The target is an AlpA family transcriptional regulator from Micromonospora: MNGPNAPEWRPDPLLTIDDLAAWLGKPKNTLYAWHSRGKGPRAIRVGNTLRYRRSEVERWLDEHTDAER

The starting binder is an antibody Fv: VH: EVQLLESGGGLVQPGGSLRLSCAASGFTFSSPSASWVRQAPGKGLEWVSSIWRHSTFAYYADSVKGRFTISRDNSKNTLYLQMNSLRAEDTAVYYCARWELSRDLLIIPEMVWGQGTTVTVSS VL: QAVLTQPASLSASPGASASLTCTLRSGSSVGDDYIYWYQQKPGSPPQYLLRYSSDSDKQQGSGVPSRFSGSKDASANAGILLISGLQSEDEADYYCMIREIAMEVFGGGTKLTVL

Here is the predicted structure of the unmutated complex.
Amino acid sequence: MNGPNAPEWRPDPLLTIDDLAAWLGKPKNTLYAWHSRGKGPRAIRVGNTLRYRRSEVERWLDEHTDAER
Amino acid sequence: EVQLLESGGGLVQPGGSLRLSCAASGFTFSSPSASWVRQAPGKGLEWVSSIWRHSTFAYYADSVKGRFTISRDNSKNTLYLQMNSLRAEDTAVYYCARWELSRDLLIIPEMVWGQGTTVTVSS
Amino acid sequence: QAVLTQPASLSASPGASASLTCTLRSGSSVGDDYIYWYQQKPGSPPQYLLRYSSDSDKQQGSGVPSRFSGSKDASANAGILLISGLQSEDEADYYCMIREIAMEVFGGGTKLTVL
């Protein structure tokens, strides 16, 4: 599947708020409150739902933690 | 039900290295995150490191940054902790912990713990 | 940086109730988070008991008796683990935990003695 000459890249999927809640271990109501207050990872509004790019969540975590790469 | 089994602990001199492994068996549904948590003799629980399924970043307690490296091999359903430049204060039982979603489609995962592996750093 | 503070010890009689507190000391409000509770007996790993955010958003761990329950005291910025009908097997160490952004923050633990 991943051959020696496959491109090196990372998928950047759009996550649901359920995915983000599971990732962060936070209640969805807290994530909605972050969004309404202009806090937390930047969301993309798709219709009546919020989506989050993995890369944006990673960027936001890096800004709010002492992560090592 | 997920069962976690740590291995790789032992007695090592200061400055030495050990690599801990944590194999998961049973229910292998995708885990959003995995962690190492340690407990020194007679002391409380101390978070050491975490890695998340969706992230290339690893996170470390200040006490271990630069010395420990967490990694994950999803094909083997195994979590690792490479520990270098070990010190006496690293002596502890090291627990593997994984945040697991149940087959009942629970939104927030619960933390599942292994039995622990003992690391002793002593002359 | 979030810090969770628990009393080091607590004693209570069989059949009574114990109320274990977990105070969040900095920055964050306890109302914005899940408080996770773990029981640890000597020689064993911690065992998940329950998590609590609100009465409508809580979870009891599998096989955990209903006499274990969670709540919050917003005025004290604290999570509470209530154990009613204490039994001798409830003698253990109890830890609270929150997930703070990129880390898991544990309280120092409370040793519960049932006498």

Binder residues are marked HC (heavy chain) or LC (light chain) and numbered sequentially along each chain; unmarked residues belong to the target. All structures and effects on binding here are computed, reflecting how a model judges the interface, and none is measured.

At the outset, the light chain's CDR-L1 lies against the target loop of G25, K26 and P27, while CDR-L3 reaches both that loop and the helical residues W60, H64 and T65. The heavy chain meets A21 to W23, along with L61, D62 and A67 to R69. Each variant is compared with its parent, the best design so far.

Problem: Which way does predicted binding move with LC I101L?

Solution: It stays about level, and the parent stands. In CDR-L3, isoleucine rests against W60, H64 and T65. Leucine, equally large but branched farther from the backbone, keeps W60 and H64 and exchanges T65 for L61, apparently an even trade.

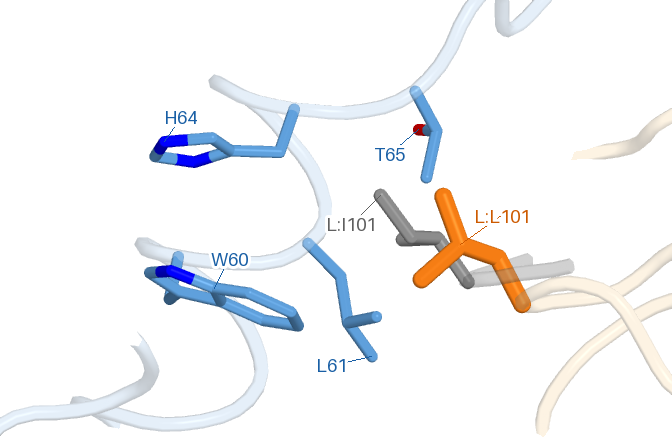
LC I101L beside W60, L61, H64 and T65, with the old side chain gray, the new one orange and target residues blue. Only one of the repeated predictions is pictured each time, with dashes for its possible hydrogen bonds; only those that persist from model to model count as bonds in the text.

Problem: True or false: HC A58H strengthens modelled binding.

Solution: False; it is essentially unchanged, so alanine stays. This CDR-H2 alanine only grazes A67 and E68, and histidine only grazes E68. Some CDR-L3 contacts rearrange, without evident benefit.

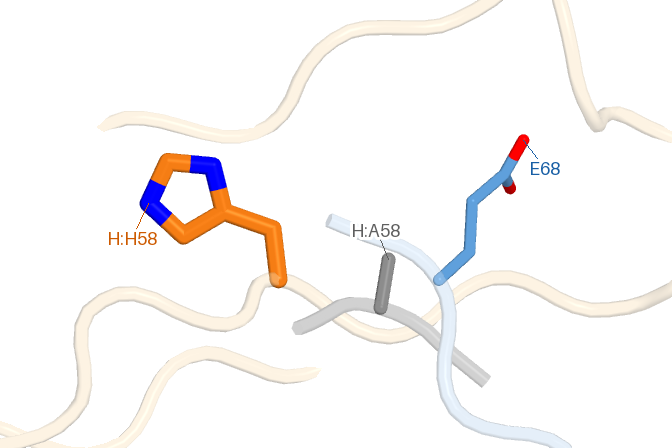
HC A58H with target residue E68.

Problem: If we make LC R99V, do we lose predicted affinity?

Solution: Yes, it falls, and we keep the parent. The CDR-L3 arginine hydrogen-bonds to K26 through its backbone. Valine has the same backbone groups, which suggests the side chain matters too, but the variant cannot be placed reliably enough to show how.

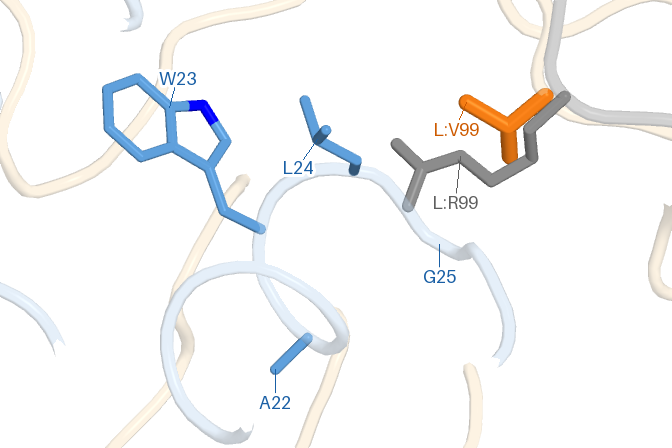
LC R99V with A22, W23, L24 and G25.

Problem: Is the HC W52E variant expected to hold the target as well as before?

Solution: No, less well, and tryptophan stays. This CDR-H2 ring lies against L61. A charged glutamate is plausibly a poor substitute beside a hydrophobic residue, although the model gives no dependable picture of its contacts.

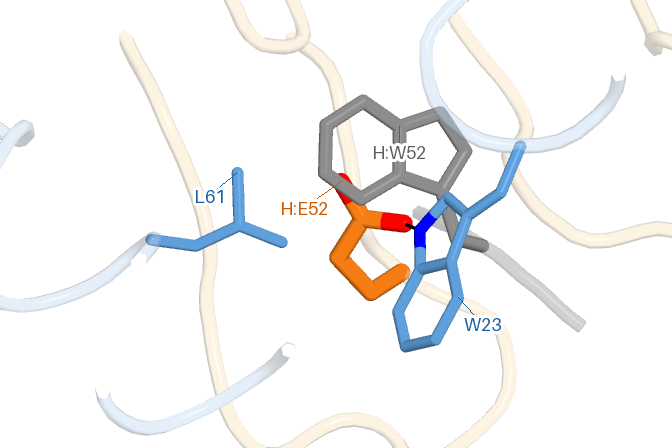
HC W52E with W23 and L61.

Problem: Does LC R99L disrupt the computed association?

Solution: Yes, association weakens, and the variant is dropped. Its placement is too uncertain to tell whether the backbone bond to K26 survives. Leucine lacks valine's branch next to the backbone, so their shared shortcoming may be the loss of arginine's reach and polar tip.

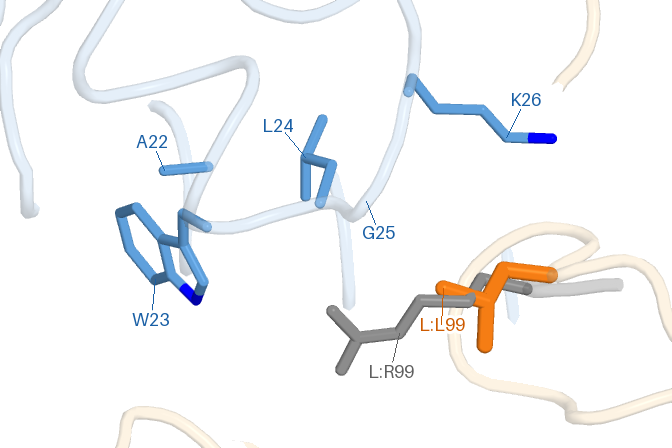
LC R99L with the target stretch from A22 to K26.

Problem: Were we to make HC A58R, would the modelled binder hold on more firmly?

Solution: No, about as firmly, and the parent remains. Where alanine brushes A67 and E68, arginine forms a backbone-to-backbone hydrogen bond with E68. That bond does not use the new side chain and, as with histidine, the position seems tolerant.

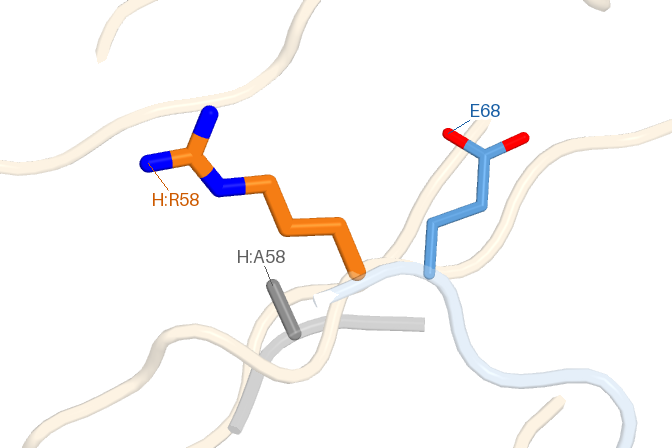
HC A58R with target residue E68.

Problem: In which direction does LC Y34D send predicted binding?

Solution: Downward, so tyrosine is retained. Its ring in CDR-L1 covers G25, K26 and P27. Aspartate yields no trustworthy arrangement of the complex, but presumably a small charged group cannot replace that broad surface, even with a lysine nearby.

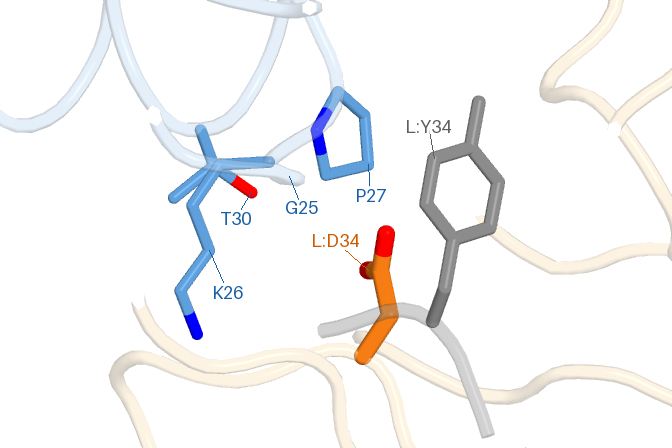
LC Y34D with G25, K26, P27 and T30.

Problem: True or false: HC S33G strengthens computed binding.

Solution: True, by a large margin, and this variant becomes the parent. Neither serine nor glycine at this CDR-H1 position touches the target consistently. Elsewhere, HC H54 now meets L15, HC T56 hydrogen-bonds to E58 and HC I107 meets D18, while HC W52 leaves L61 and HC F57 leaves D62. Glycine's small size and backbone freedom may let the neighbouring loops settle differently.

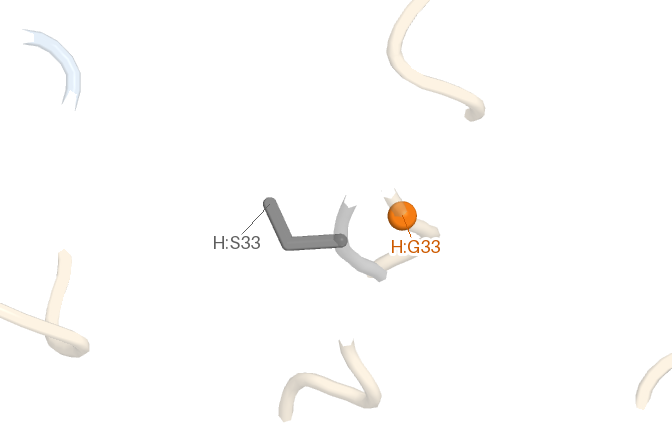
HC S33G, with no target residue near enough to be drawn.

Problem: If we make HC F57R and HC P109L together, do we lose predicted affinity?

Solution: No, we gain it, and both replacements carry forward. In CDR-H2, phenylalanine leans on E58, whereas arginine forms a salt bridge with D62, a sensible match for this acidic surface. In CDR-H3, leucine touches A22 as proline does. HC Y59 loses A67 and LC I101 loses T65. The salt bridge is a tempting explanation, but neither replacement is tested alone.

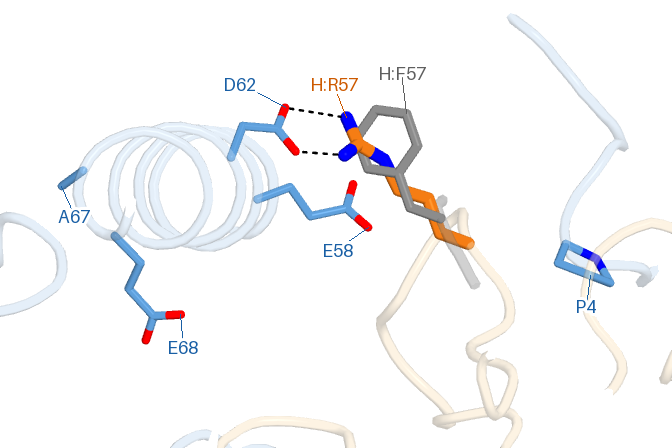
HC F57R with nearby target residues, including E58 and D62.

Problem: With HC F29S and HC I107S, is the binder expected to hold on as well as before?

Solution: Yes, about as well, and neither is adopted. HC position 29, in CDR-H1, has no lasting target contact with either side chain. In CDR-H3, serine gives up isoleucine's contact with D18, suggesting that this pairing of a hydrocarbon with an acidic residue contributes little.

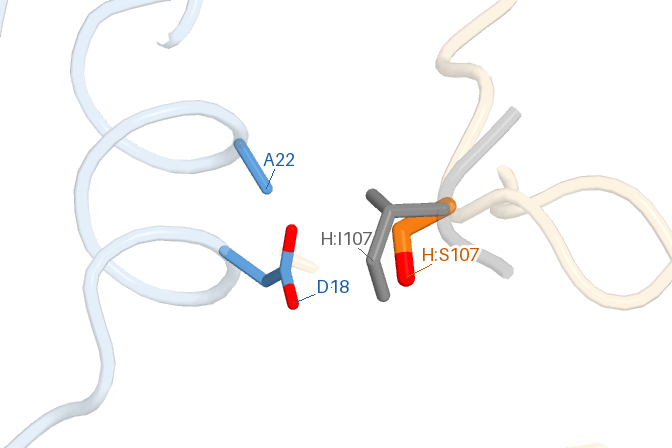
HC I107S with D18 and A22.

Problem: Do LC D33N and LC R99Q together disrupt the modelled association?

Solution: Yes, and the parent stands. In CDR-L1, neutral asparagine reduces aspartate's salt bridge with K26 to a hydrogen bond. In this parent, LC R99 hydrogen-bonds to the backbones of A22 and W23, lies against G25 and bonds to K26 through its own backbone; glutamine keeps only G25. The binder shifts, and new salt bridges from HC R53 to D19 and LC E100 to K26 do not make up the difference. Either replacement could be responsible.

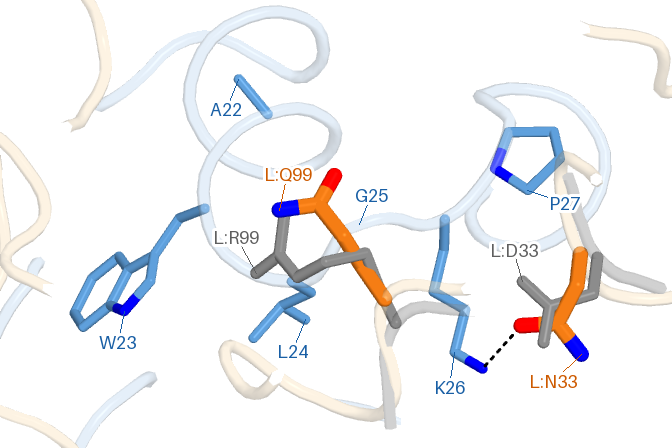
LC R99Q and LC D33N with the target stretch from A22 to P27.

Problem: Were we to combine HC R53I and LC R99N, would the predicted hold be firmer?

Solution: No, far weaker, and both are discarded. HC position 53, in CDR-H2, makes no consistent contact before or after. Asparagine keeps LC R99's contacts with G25 and K26 but loses the bonds to A22 and W23, probably for lack of reach. The binder moves, bringing HC H54 to R54 and taking LC I101 off L61. We cannot divide the loss between the replacements.

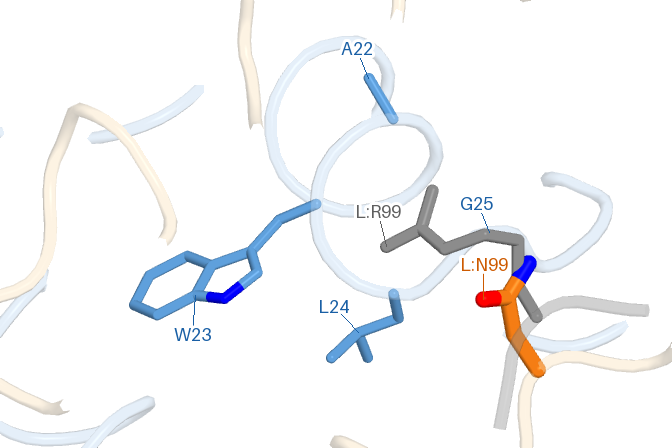
LC R99N with A22, W23, L24 and G25.

Problem: Which way does computed binding move with LC R99L on the present parent?

Solution: Sharply downward, so arginine stays. Leucine still touches G25, but the hydrogen bonds to A22, W23 and K26 vanish and the binder shifts. This single replacement supports the inference that arginine's long, hydrogen-donating side chain anchors the binder to the target's backbone carbonyls.

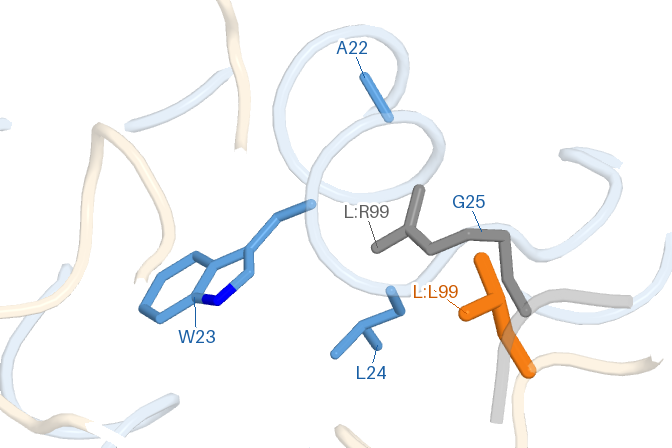
LC R99L with the target stretch from A22 to G25.

Problem: True or false: LC Y34V strengthens predicted binding.

Solution: False; it weakens, and tyrosine remains. Tyrosine spans K26 and P27, while valine reaches only P27. K26 also loses its packing with LC D33 and its bond to LC R99. Farther off, HC S55 loses its bond to E58 and HC H54 gains D19. Since aspartate also falls short, the ring's breadth seems to matter.

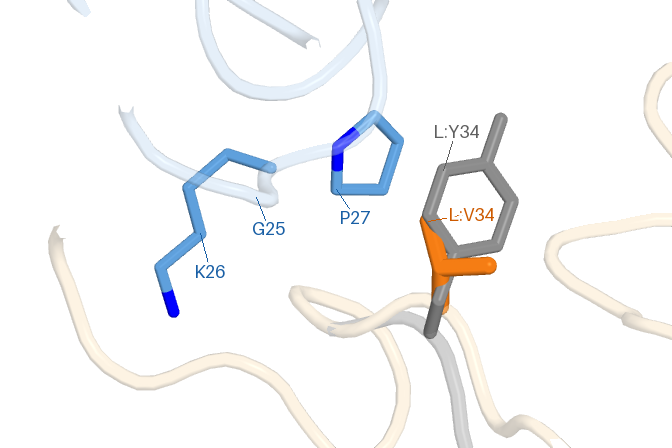
LC Y34V with G25, K26 and P27.

Problem: If we make HC S55W, do we lose modelled affinity?

Solution: Yes, a great deal, so serine is kept. In CDR-H2, it sits against W23 and hydrogen-bonds to E58. Tryptophan keeps W23 and adds L61, but the bond disappears and the binder is displaced. The spot appears to suit a small polar group better than a bulky ring.

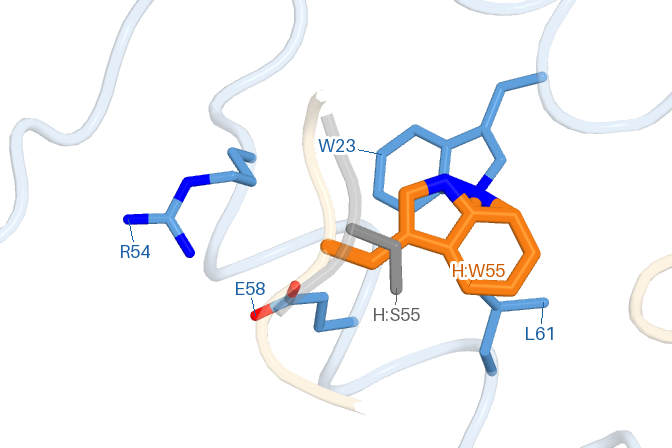
HC S55W with W23, R54, E58 and L61.

Problem: With LC I101L on the present parent, is the binder expected to hold on as well as before?

Solution: Yes, and even better, so leucine is adopted. Isoleucine here touches only W60 and L61; leucine keeps both and adds H64 and T65. The replacement that merely trades contacts in the starting design now extends them, perhaps because the heavy-chain changes alter how the binder sits.

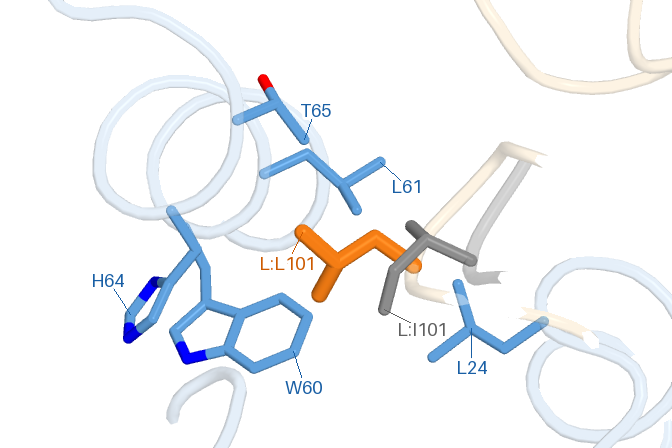
LC I101L with L24, W60, L61, H64 and T65.

The best design overall carries HC S33G, HC F57R, HC P109L and LC I101L: VH: EVQLLESGGGLVQPGGSLRLSCAASGFTFSSPGASWVRQAPGKGLEWVSSIWRHSTRAYYADSVKGRFTISRDNSKNTLYLQMNSLRAEDTAVYYCARWELSRDLLIILEMVWGQGTTVTVSS VL: QAVLTQPASLSASPGASASLTCTLRSGSSVGDDYIYWYQQKPGSPPQYLLRYSSDSDKQQGSGVPSRFSGSKDASANAGILLISGLQSEDEADYYCMIRELAMEVFGGGTKLTVL

Its predicted binding is far better than the starting design's, although confidence in the modelled interface is only moderate.

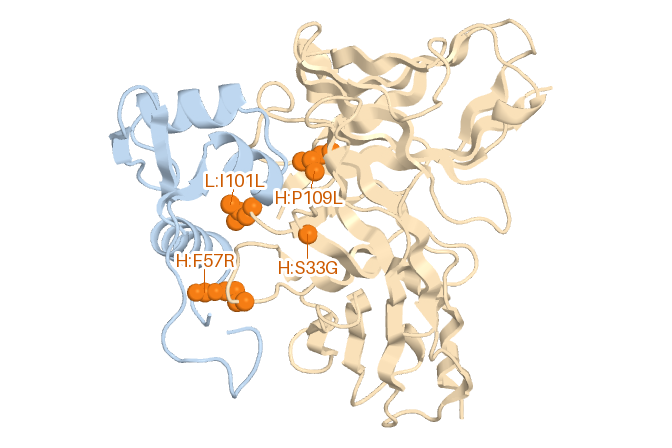
The final complex, with the target pale blue, the binder pale orange and side chains that differ from the start as orange spheres.

What, then, does this target want? From A22 to P27, the predictions favor arginine at LC 99 to bond with the target backbone and a broad tyrosine ring at LC 34. Aspartate at LC 33 pairs with K26, though its own contribution is untested. Against W60, L61, H64 and T65, they favor leucine at LC 101 once the heavy-chain replacements are present.

In the heavy chain, they favor glycine at HC 33, apparently acting indirectly, tryptophan at HC 52, now against W23, and small hydroxyl-bearing residues at HC 55 and 56 to bond with E58. Arginine at HC 57, which ends up bridging to E58 and D62, is favored jointly with leucine at HC 109 against A22. The predictions argue against shorter, uncharged residues at LC 99, small ones at LC 34, an acid at HC 52 and bulk at HC 55.